# A helical minibinder against a HEPN domain protein

A loop arginine, standing beside a helical surface rich in aspartate and glutamate, was the most distinctive residue of the site. The target was a HEPN domain-containing protein from a Chloroflexota bacterium, and the binder a 92-residue miniprotein that faced it with its first and second helices. All structures and outcomes here were computed, and no affinity was measured.

Target sequence: MALDPIELIELAERLLANSRRDESSCRTAINRFYYACHLTARDQRYGLDAKNHQGRRPSHQAILRVVREQAGSDLARDLEDLKRMREVADYVLNSDHPEIRAVFTRATAANWSELAGEAAALARDLLPSLQAISAAQPQDA

Starting binder sequence: MKSREEVDREYEIRREYRNLRQVVAKIAREHGVDVSELGEMRVRHRSSEGQFEFFARFLRRLLREVPEAAAELREILEKDPRLAARYREVAR

Modelled complex:
């Protein structure tokens, strides 16, 4: 029995609805929104073992390449935006850091609550297309 | 069961609505209107219908209270037929 990625999205949405949208709750929710999407694409392409042809777990960048190749550059750009949101949410504690400002500007978000809302929208927009990713590699040979 | 093309079309429509919301939020913010309600839309309104109605209500209030925003939005919509189509669905 495998966890359905929509459950991660729903958990993150419940966290936001039940909290005062404090910074730590928003950062946590963004993490869950990203991983719901990332893990869906990964497992659709590589199966439950999540290993590439070299027996290794594919990198986040490898998954972005899969998405770009199978679902197009717009969808890959959206996933990359969500990935960047997760990176600052997870690793950049100083909320005044220029990296965070760049992410907020890109998302047209004024605060962590708005950024978490944008992450939720991205996750919901992306998930059905990510679930359509095929394990068959799109190549000429 | 949906074809790859149907999945792609549905994504493009969802992305167009997201873009419209982002344009509306940007205009609202530039005119000093609080947009926190839009950021909370997905978590406060669980159904697609509820989210749609909430956004429509926010948009109507914005255009009524800030005439400059209406002019700005109109100019953007004149240049972007896909965005205009999404706007007409919201404004219906």
């Amino acid at each position: 029995m495998a966890l359905d990625p929509i459950e991660l999205i729903e958990l993150a949405e419940r966290l936001l609805a039940n909290s005062r949208r404090d910074e730590s709750s928003c950062r946590t929710a963004i993490n869950r929104f990203y991983y719901a999407c990332h893990l869906t694409a990964r497992d659709q392409r590589y199966g439950l073992d999540a290993k590439n042809h070299q027996g290794r777990r594919p990198s986040h960048q490898a998954i972005l390449r899969v998405v770009r190749e199978q679902a197009g550059s717009d969808l890959a750009r959206d996933l990359e935006d969500l990935k960047r949101m997760r990176e600052v949410a997870d690793y950049v504690l100083n909320s005044d850091h220029p990296e965070i400002r760049a992410v907020f500007t890109r998302a047209t978000a004024a605060n962590w609550s708005e950024l978490a809302g944008e992450a939720a929208a991205l996750a919901r927009d992306l998930l059905p297309s990510l679930q359509a990713i095929s394990a068959a590699q799109p190549q000429d040979a | 069961m949906k074809s790859r093309e149907e999945v792609d079309r549905e994504y493009e429509i969802r992305r167009e609505y997201r873009n419209l919301r982002q344009v509306v939020a940007k205009i609202a913010r530039e005119h000093g209107v609080d947009v926190s309600e839009l950021g909370e839309m997905r978590v406060r309104h669980r159904s697609s219908e509820g989210q749609f109605e909430f956004f429509a209500r926010f948009l109507r209030r914005l255009l009524r209270e800030v005439p400059e925003a209406a002019a700005e939005l109109r100019e953007i919509l004149e240049k972007d037929p896909r965005l205009a189509a999404r706007y007409r669905e919201v404004a219906r």

Each design introduced replacements into the baseline, the best binder up to that point, and was compared with it.

## The first helix

The R4K, Q22K variant was predicted to bind much like the baseline, and was not retained. The binder's Arg4 had contacted the target's Ala132, whereas lysine hydrogen-bonded to the backbone of Gln70. At position 22, a hydrogen bond to the target's Glu118 became a salt bridge, with no net benefit from the pair.

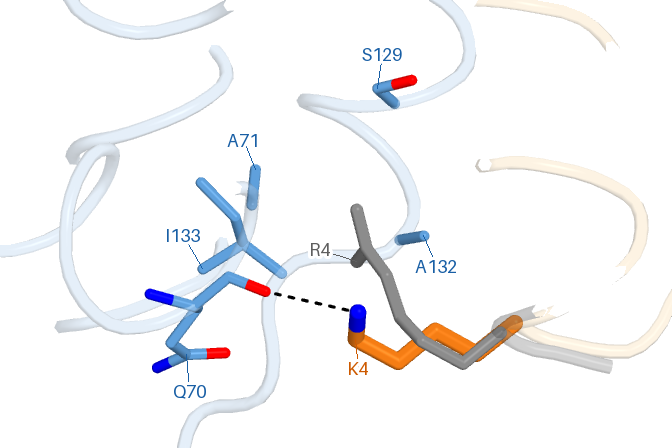
R4K near the target's Gln70 and Ala132, with the old side chain gray, the new one orange and target residues blue. Throughout, dashed lines are the polar contacts of just the one model drawn; the text follows the consensus of the predictions, so the two can differ.

The model suggested that E5R did not affect recognition of the target, and the baseline stood. Neither side chain made steady contact, which probably explained why reversing the charge mattered so little.

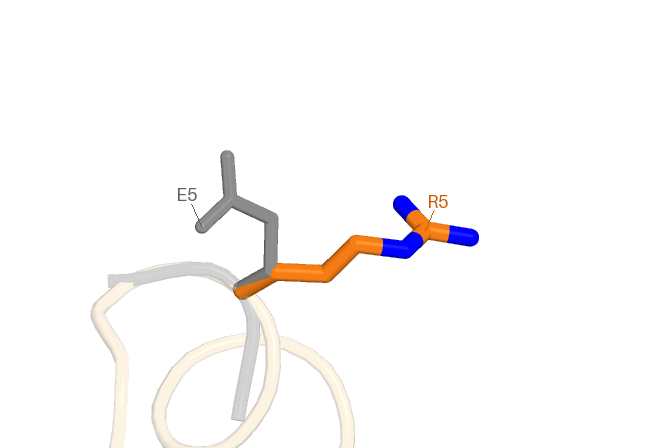
E5R, with no target residue close enough to be drawn.

The binder bearing D8F and N19F outperformed the baseline in prediction and replaced it. Its Asp8 had made no lasting contact, but phenylalanine lay against the target's Gln70, Ala71, Ser129 and Ala132, small or uncharged residues suited to a nonpolar ring. Position 19 stayed off the interface. Phe8 was therefore the likelier contributor, although neither replacement was tested alone.

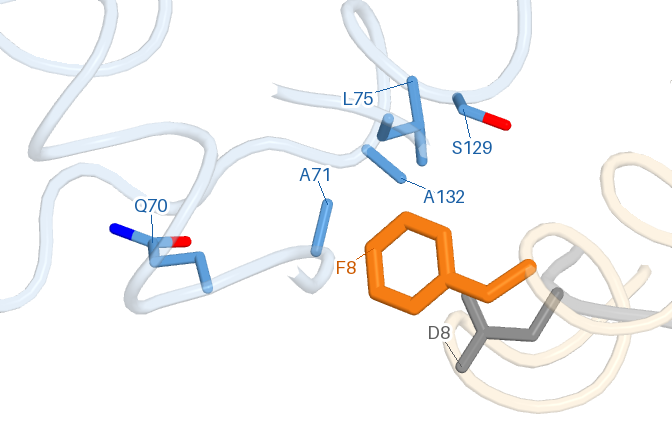
D8F among the target's Gln70, Ala71, Ser129 and Ala132.

## The second helix and its surroundings

The E40M variant was a stronger predicted binder and became the baseline. Glutamate had rested against the target's Arg21; methionine kept that contact and reached Ser113 and Gly117. Glycine leaves a helix surface open, and a flexible, nonpolar side chain plausibly covered it better.

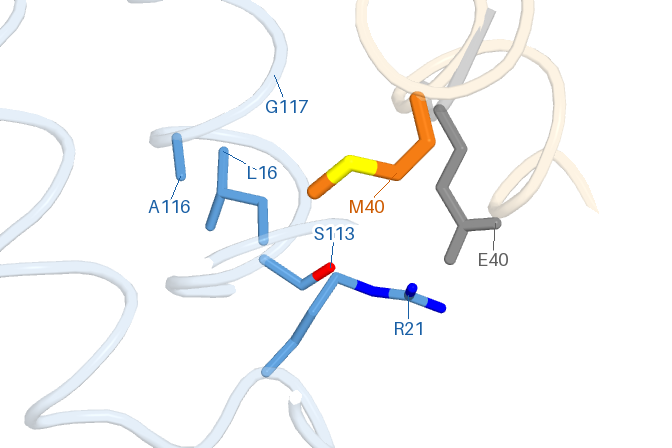
E40M beside the target's Arg21, Ser113 and Gly117.

According to the model, R29P with R42M severely hindered recognition, and both were discarded. The binder's Arg29 lost its salt bridge to the target's Glu114. Arg42 had paired with the target's Asp125 and lain against Ala121, whereas methionine only grazed Gly117 and Ala121. Proline may also have distorted the first helix, so the loss could not be assigned to one cause.

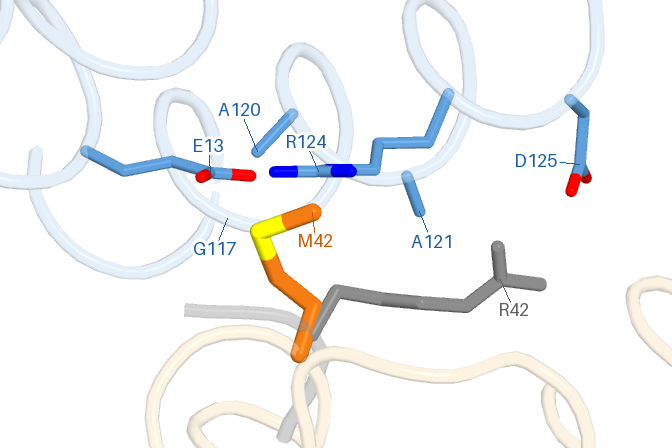
R42M near the target's Gly117, Ala121 and Asp125.

The binder bearing G39A was predicted to outperform the baseline and was carried forward. Glycine had only brushed the target's Gly117, while alanine packed against Glu114. The added methyl group probably filled a small gap, and may have steadied the second helix, since alanine favors helical structure.

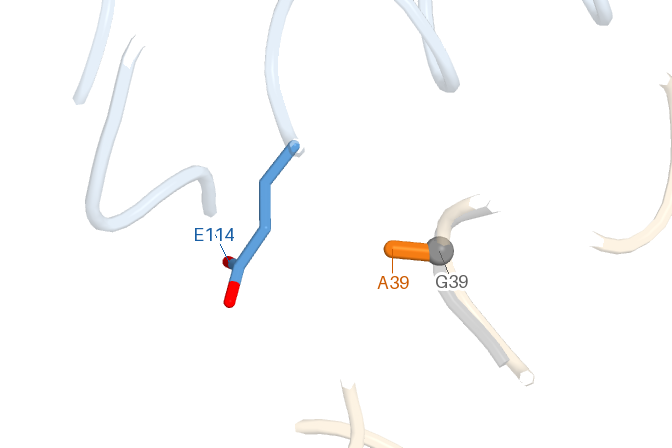
G39A beside the target's Glu114.

## Across both helices

The V7I variant was no different from the baseline in predicted binding and was set aside. Isoleucine kept valine's contact with the target's Ser129 and added Ala132, but the binder's Tyr11 lost touch with Ser129, perhaps offsetting the gain.

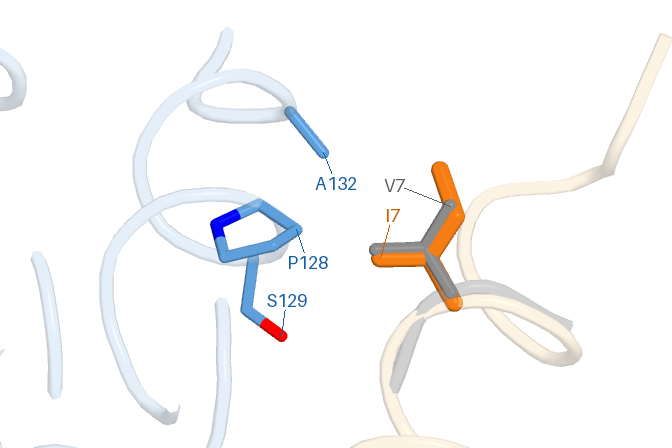
V7I near the target's Ser129 and Ala132.

The model indicated that E12K with R44K left recognition essentially unchanged, so neither was kept. The binder's Glu12 had sat against the target's like-charged Asp74; lysine removed that pairing but formed no steady contact. Lys44, like the arginine before it, remained a positive charge near the target's Arg21.

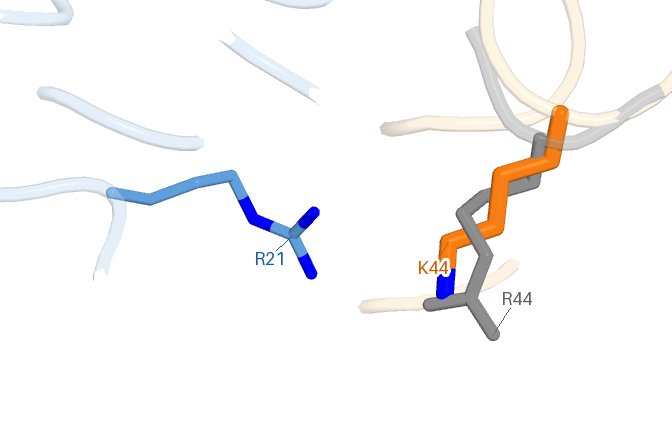
R44K near the target's Arg21.

The binder bearing R18M and R42D fell far below the baseline in prediction and was dropped. Its Arg18 had formed salt bridges with the target's Asp78 and Asp125 while lying across Ala121 and Leu122, and its Arg42 had also touched Ala121. The variant could not be placed reliably, so its contacts were unknown. Removing positive charge and adding negative charge beside an acidic surface was a plausible cause.

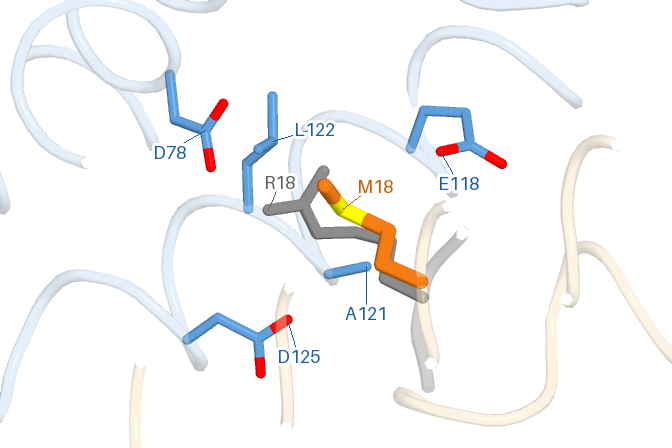
R18M with the target's Asp78, Ala121, Leu122 and Asp125.

The Q22L variant was expected to bind about as well as the baseline, which remained in place. Leucine exchanged a hydrogen bond to the target's Glu118 for packing against it, and the binder's Arg18 gained a salt bridge there. The glutamine's hydrogen bond thus appeared dispensable.

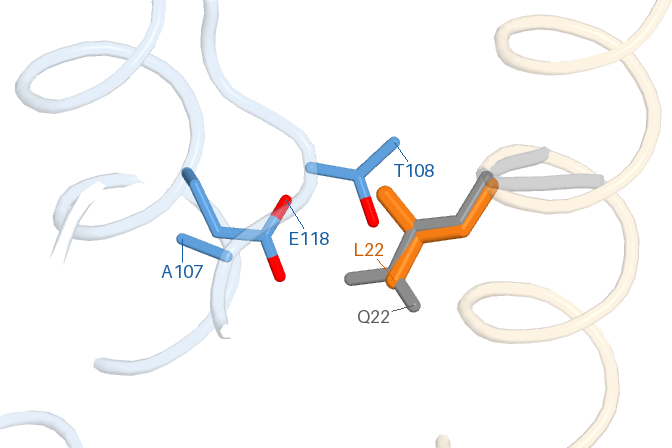
Q22L near the target's Thr108 and Glu118.

In the model, F8A with M40N greatly hindered recognition, and the pair was not kept. Alanine lost the ring's packing around the target's Ala71 and Ser129. Asparagine hydrogen-bonded to the target's Arg21 and the Ser113 backbone, but gave up methionine's packing, which had extended to Leu16, Ala116 and Gly117. The new polar bonds apparently could not offset the combined loss of nonpolar contact.

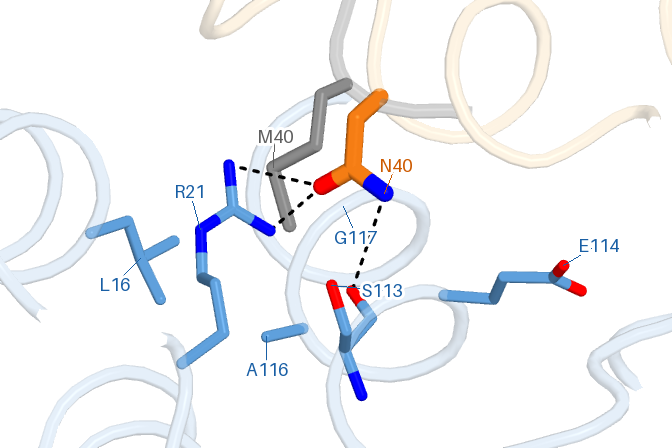
M40N among the target's Leu16, Arg21, Ser113 and Gly117.

The binder bearing R4Q and M40F underperformed the baseline in prediction and was discarded. Gln4 still hydrogen-bonded to the target's Gln70 and also reached the Ala132 backbone. Phe40 kept methionine's partners except the target's Ala116. A rigid ring may have fitted less well, but these modest contact changes did not clearly explain the decline.

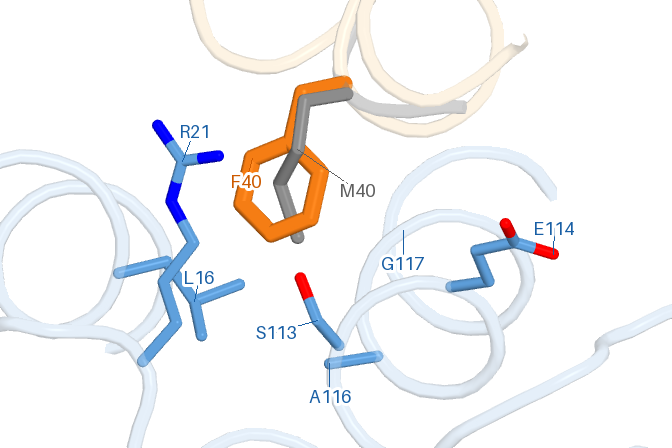
M40F beside the target's Leu16, Arg21, Ala116 and Gly117.

## The loop contacts and the first helix

The A25R, V35T variant was a stronger predicted binder and became the baseline. Alanine had made no steady contact, whereas Arg25 hydrogen-bonded to the target's backbone at Ala107 and loop residue Thr108. It also formed a salt bridge with Glu118, which the binder's Arg21 relinquished. In the binder's loop, valine had only skimmed the target's Glu114, while threonine's hydroxyl could hydrogen-bond to it. Both supplied donors to oxygen-rich surroundings, and their contributions were not separated.

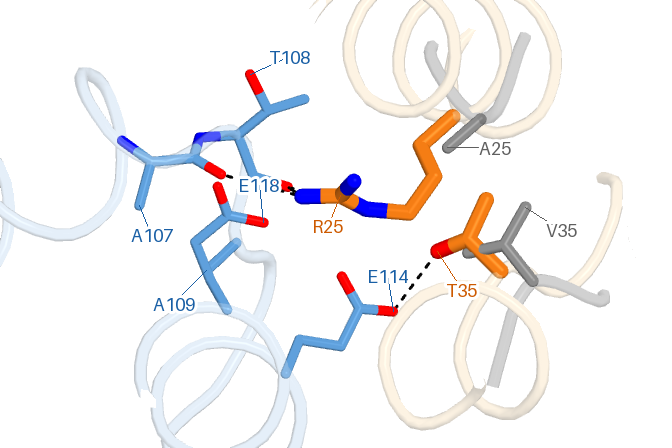
A25R and V35T with the target's Ala107, Thr108, Glu114 and Glu118.

The model suggested that Y11K with T35L sharply impaired recognition, and neither was adopted. The binder's Tyr11 had packed against the target's Leu75, Asp78, Asp125 and Leu126 and hydrogen-bonded to Asp78, while Thr35 had bonded to Glu114. No dependable arrangement of the complex emerged. Losing the ring over the leucines may have mattered most, since the earlier valine at position 35 had managed without a hydroxyl, although leucine's bulk could also have interfered.

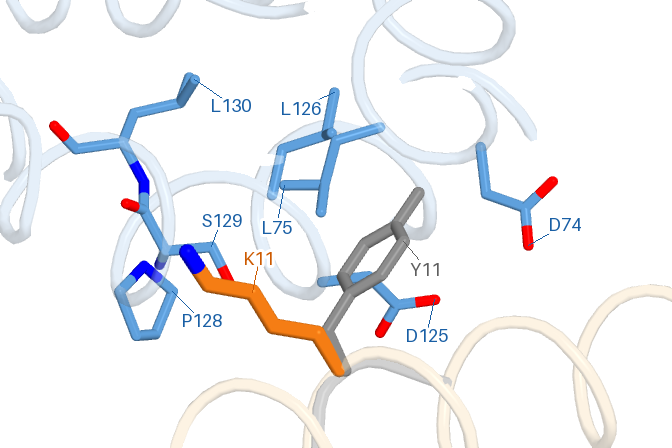
Y11K, laid onto the earlier design's pose, near the target's Leu75, Asp125 and Leu126.

The binder bearing R4S and F8Y performed like the baseline in prediction and was not retained. Serine lost arginine's hydrogen bonds to the target's Gln70 and hardly reached Ala132. Tyrosine kept the ring against the target's Ala71 and Ser129, trading Gln70 and Ala132 for Leu75. Either aromatic residue therefore seemed acceptable at position 8.

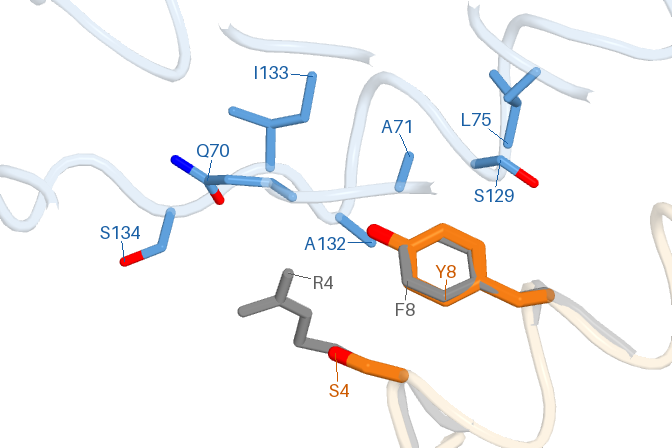
F8Y and R4S near the target's Gln70, Ala71, Leu75, Ser129 and Ala132.

The R15W variant was a far weaker predicted binder and was discarded. The binder's Arg15 had formed salt bridges with the target's Asp74 and Asp78, despite the nearby Arg77. Tryptophan made only glancing contact with Asp78, and the binder's Tyr11 lost its packing on Asp78 and Leu126. This lone replacement suggested that the acidic patch called for a positive charge rather than a bulky ring.

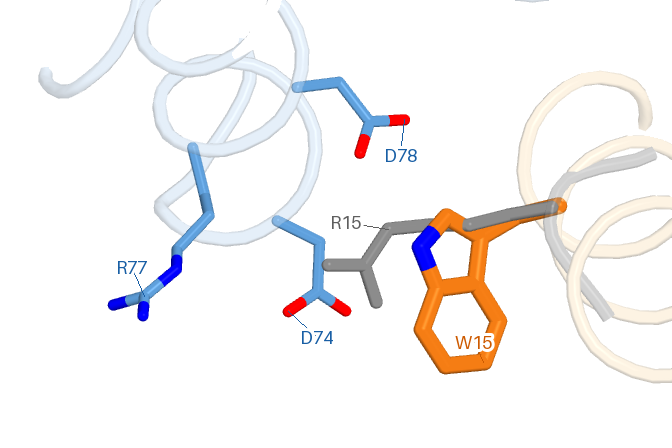
R15W near the target's Asp74, Arg77 and Asp78.

## The interface as a whole

The best design carried D8F, N19F, A25R, V35T, G39A and E40M. It was predicted to bind far better than the starting binder, with a confidently modelled interface.

Final binder sequence: MKSREEVFREYEIRREYRFLRQVVRKIAREHGVDTSELAMMRVRHRSSEGQFEFFARFLRRLLREVPEAAAELREILEKDPRLAARYREVAR

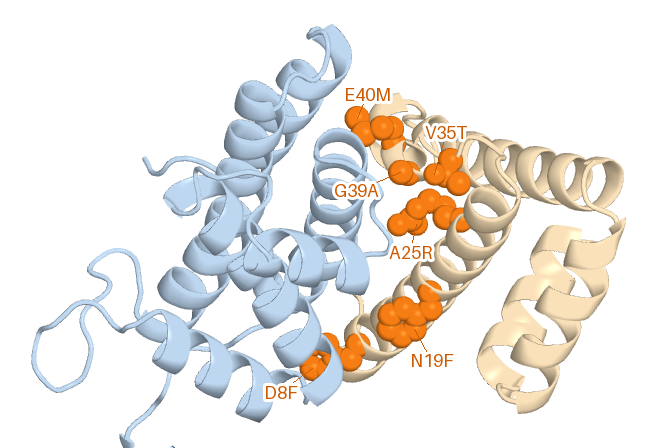
The final complex, with the target pale blue, the binder pale orange and side chains that differ from the start shown as orange spheres.

The predictions favored binder arginines facing the target's acidic residues: Arg15 at Asp74 and Asp78, Arg18 at Asp78, Glu118 and Asp125, Arg25 at Glu118, Arg29 at Glu114, and Arg42 at Asp125. Only Arg15 was tested alone. They also favored an aromatic ring at binder position 8, tyrosine at 11 over the target's leucines, a hydroxyl at 35, alanine at 39 and flexible methionine at 40, with the clearest evidence for the last two. Binder positions 4, 5, 7, 12, 22 and 44 tolerated change.

The predictions argued against exchanging the binder's salt-bridging arginines for neutral or acidic residues, or placing proline in its first helix. They likewise disfavored removing the rings at positions 8 and 11, and putting asparagine or phenylalanine at 40, although each of these last changes was tried only alongside another replacement.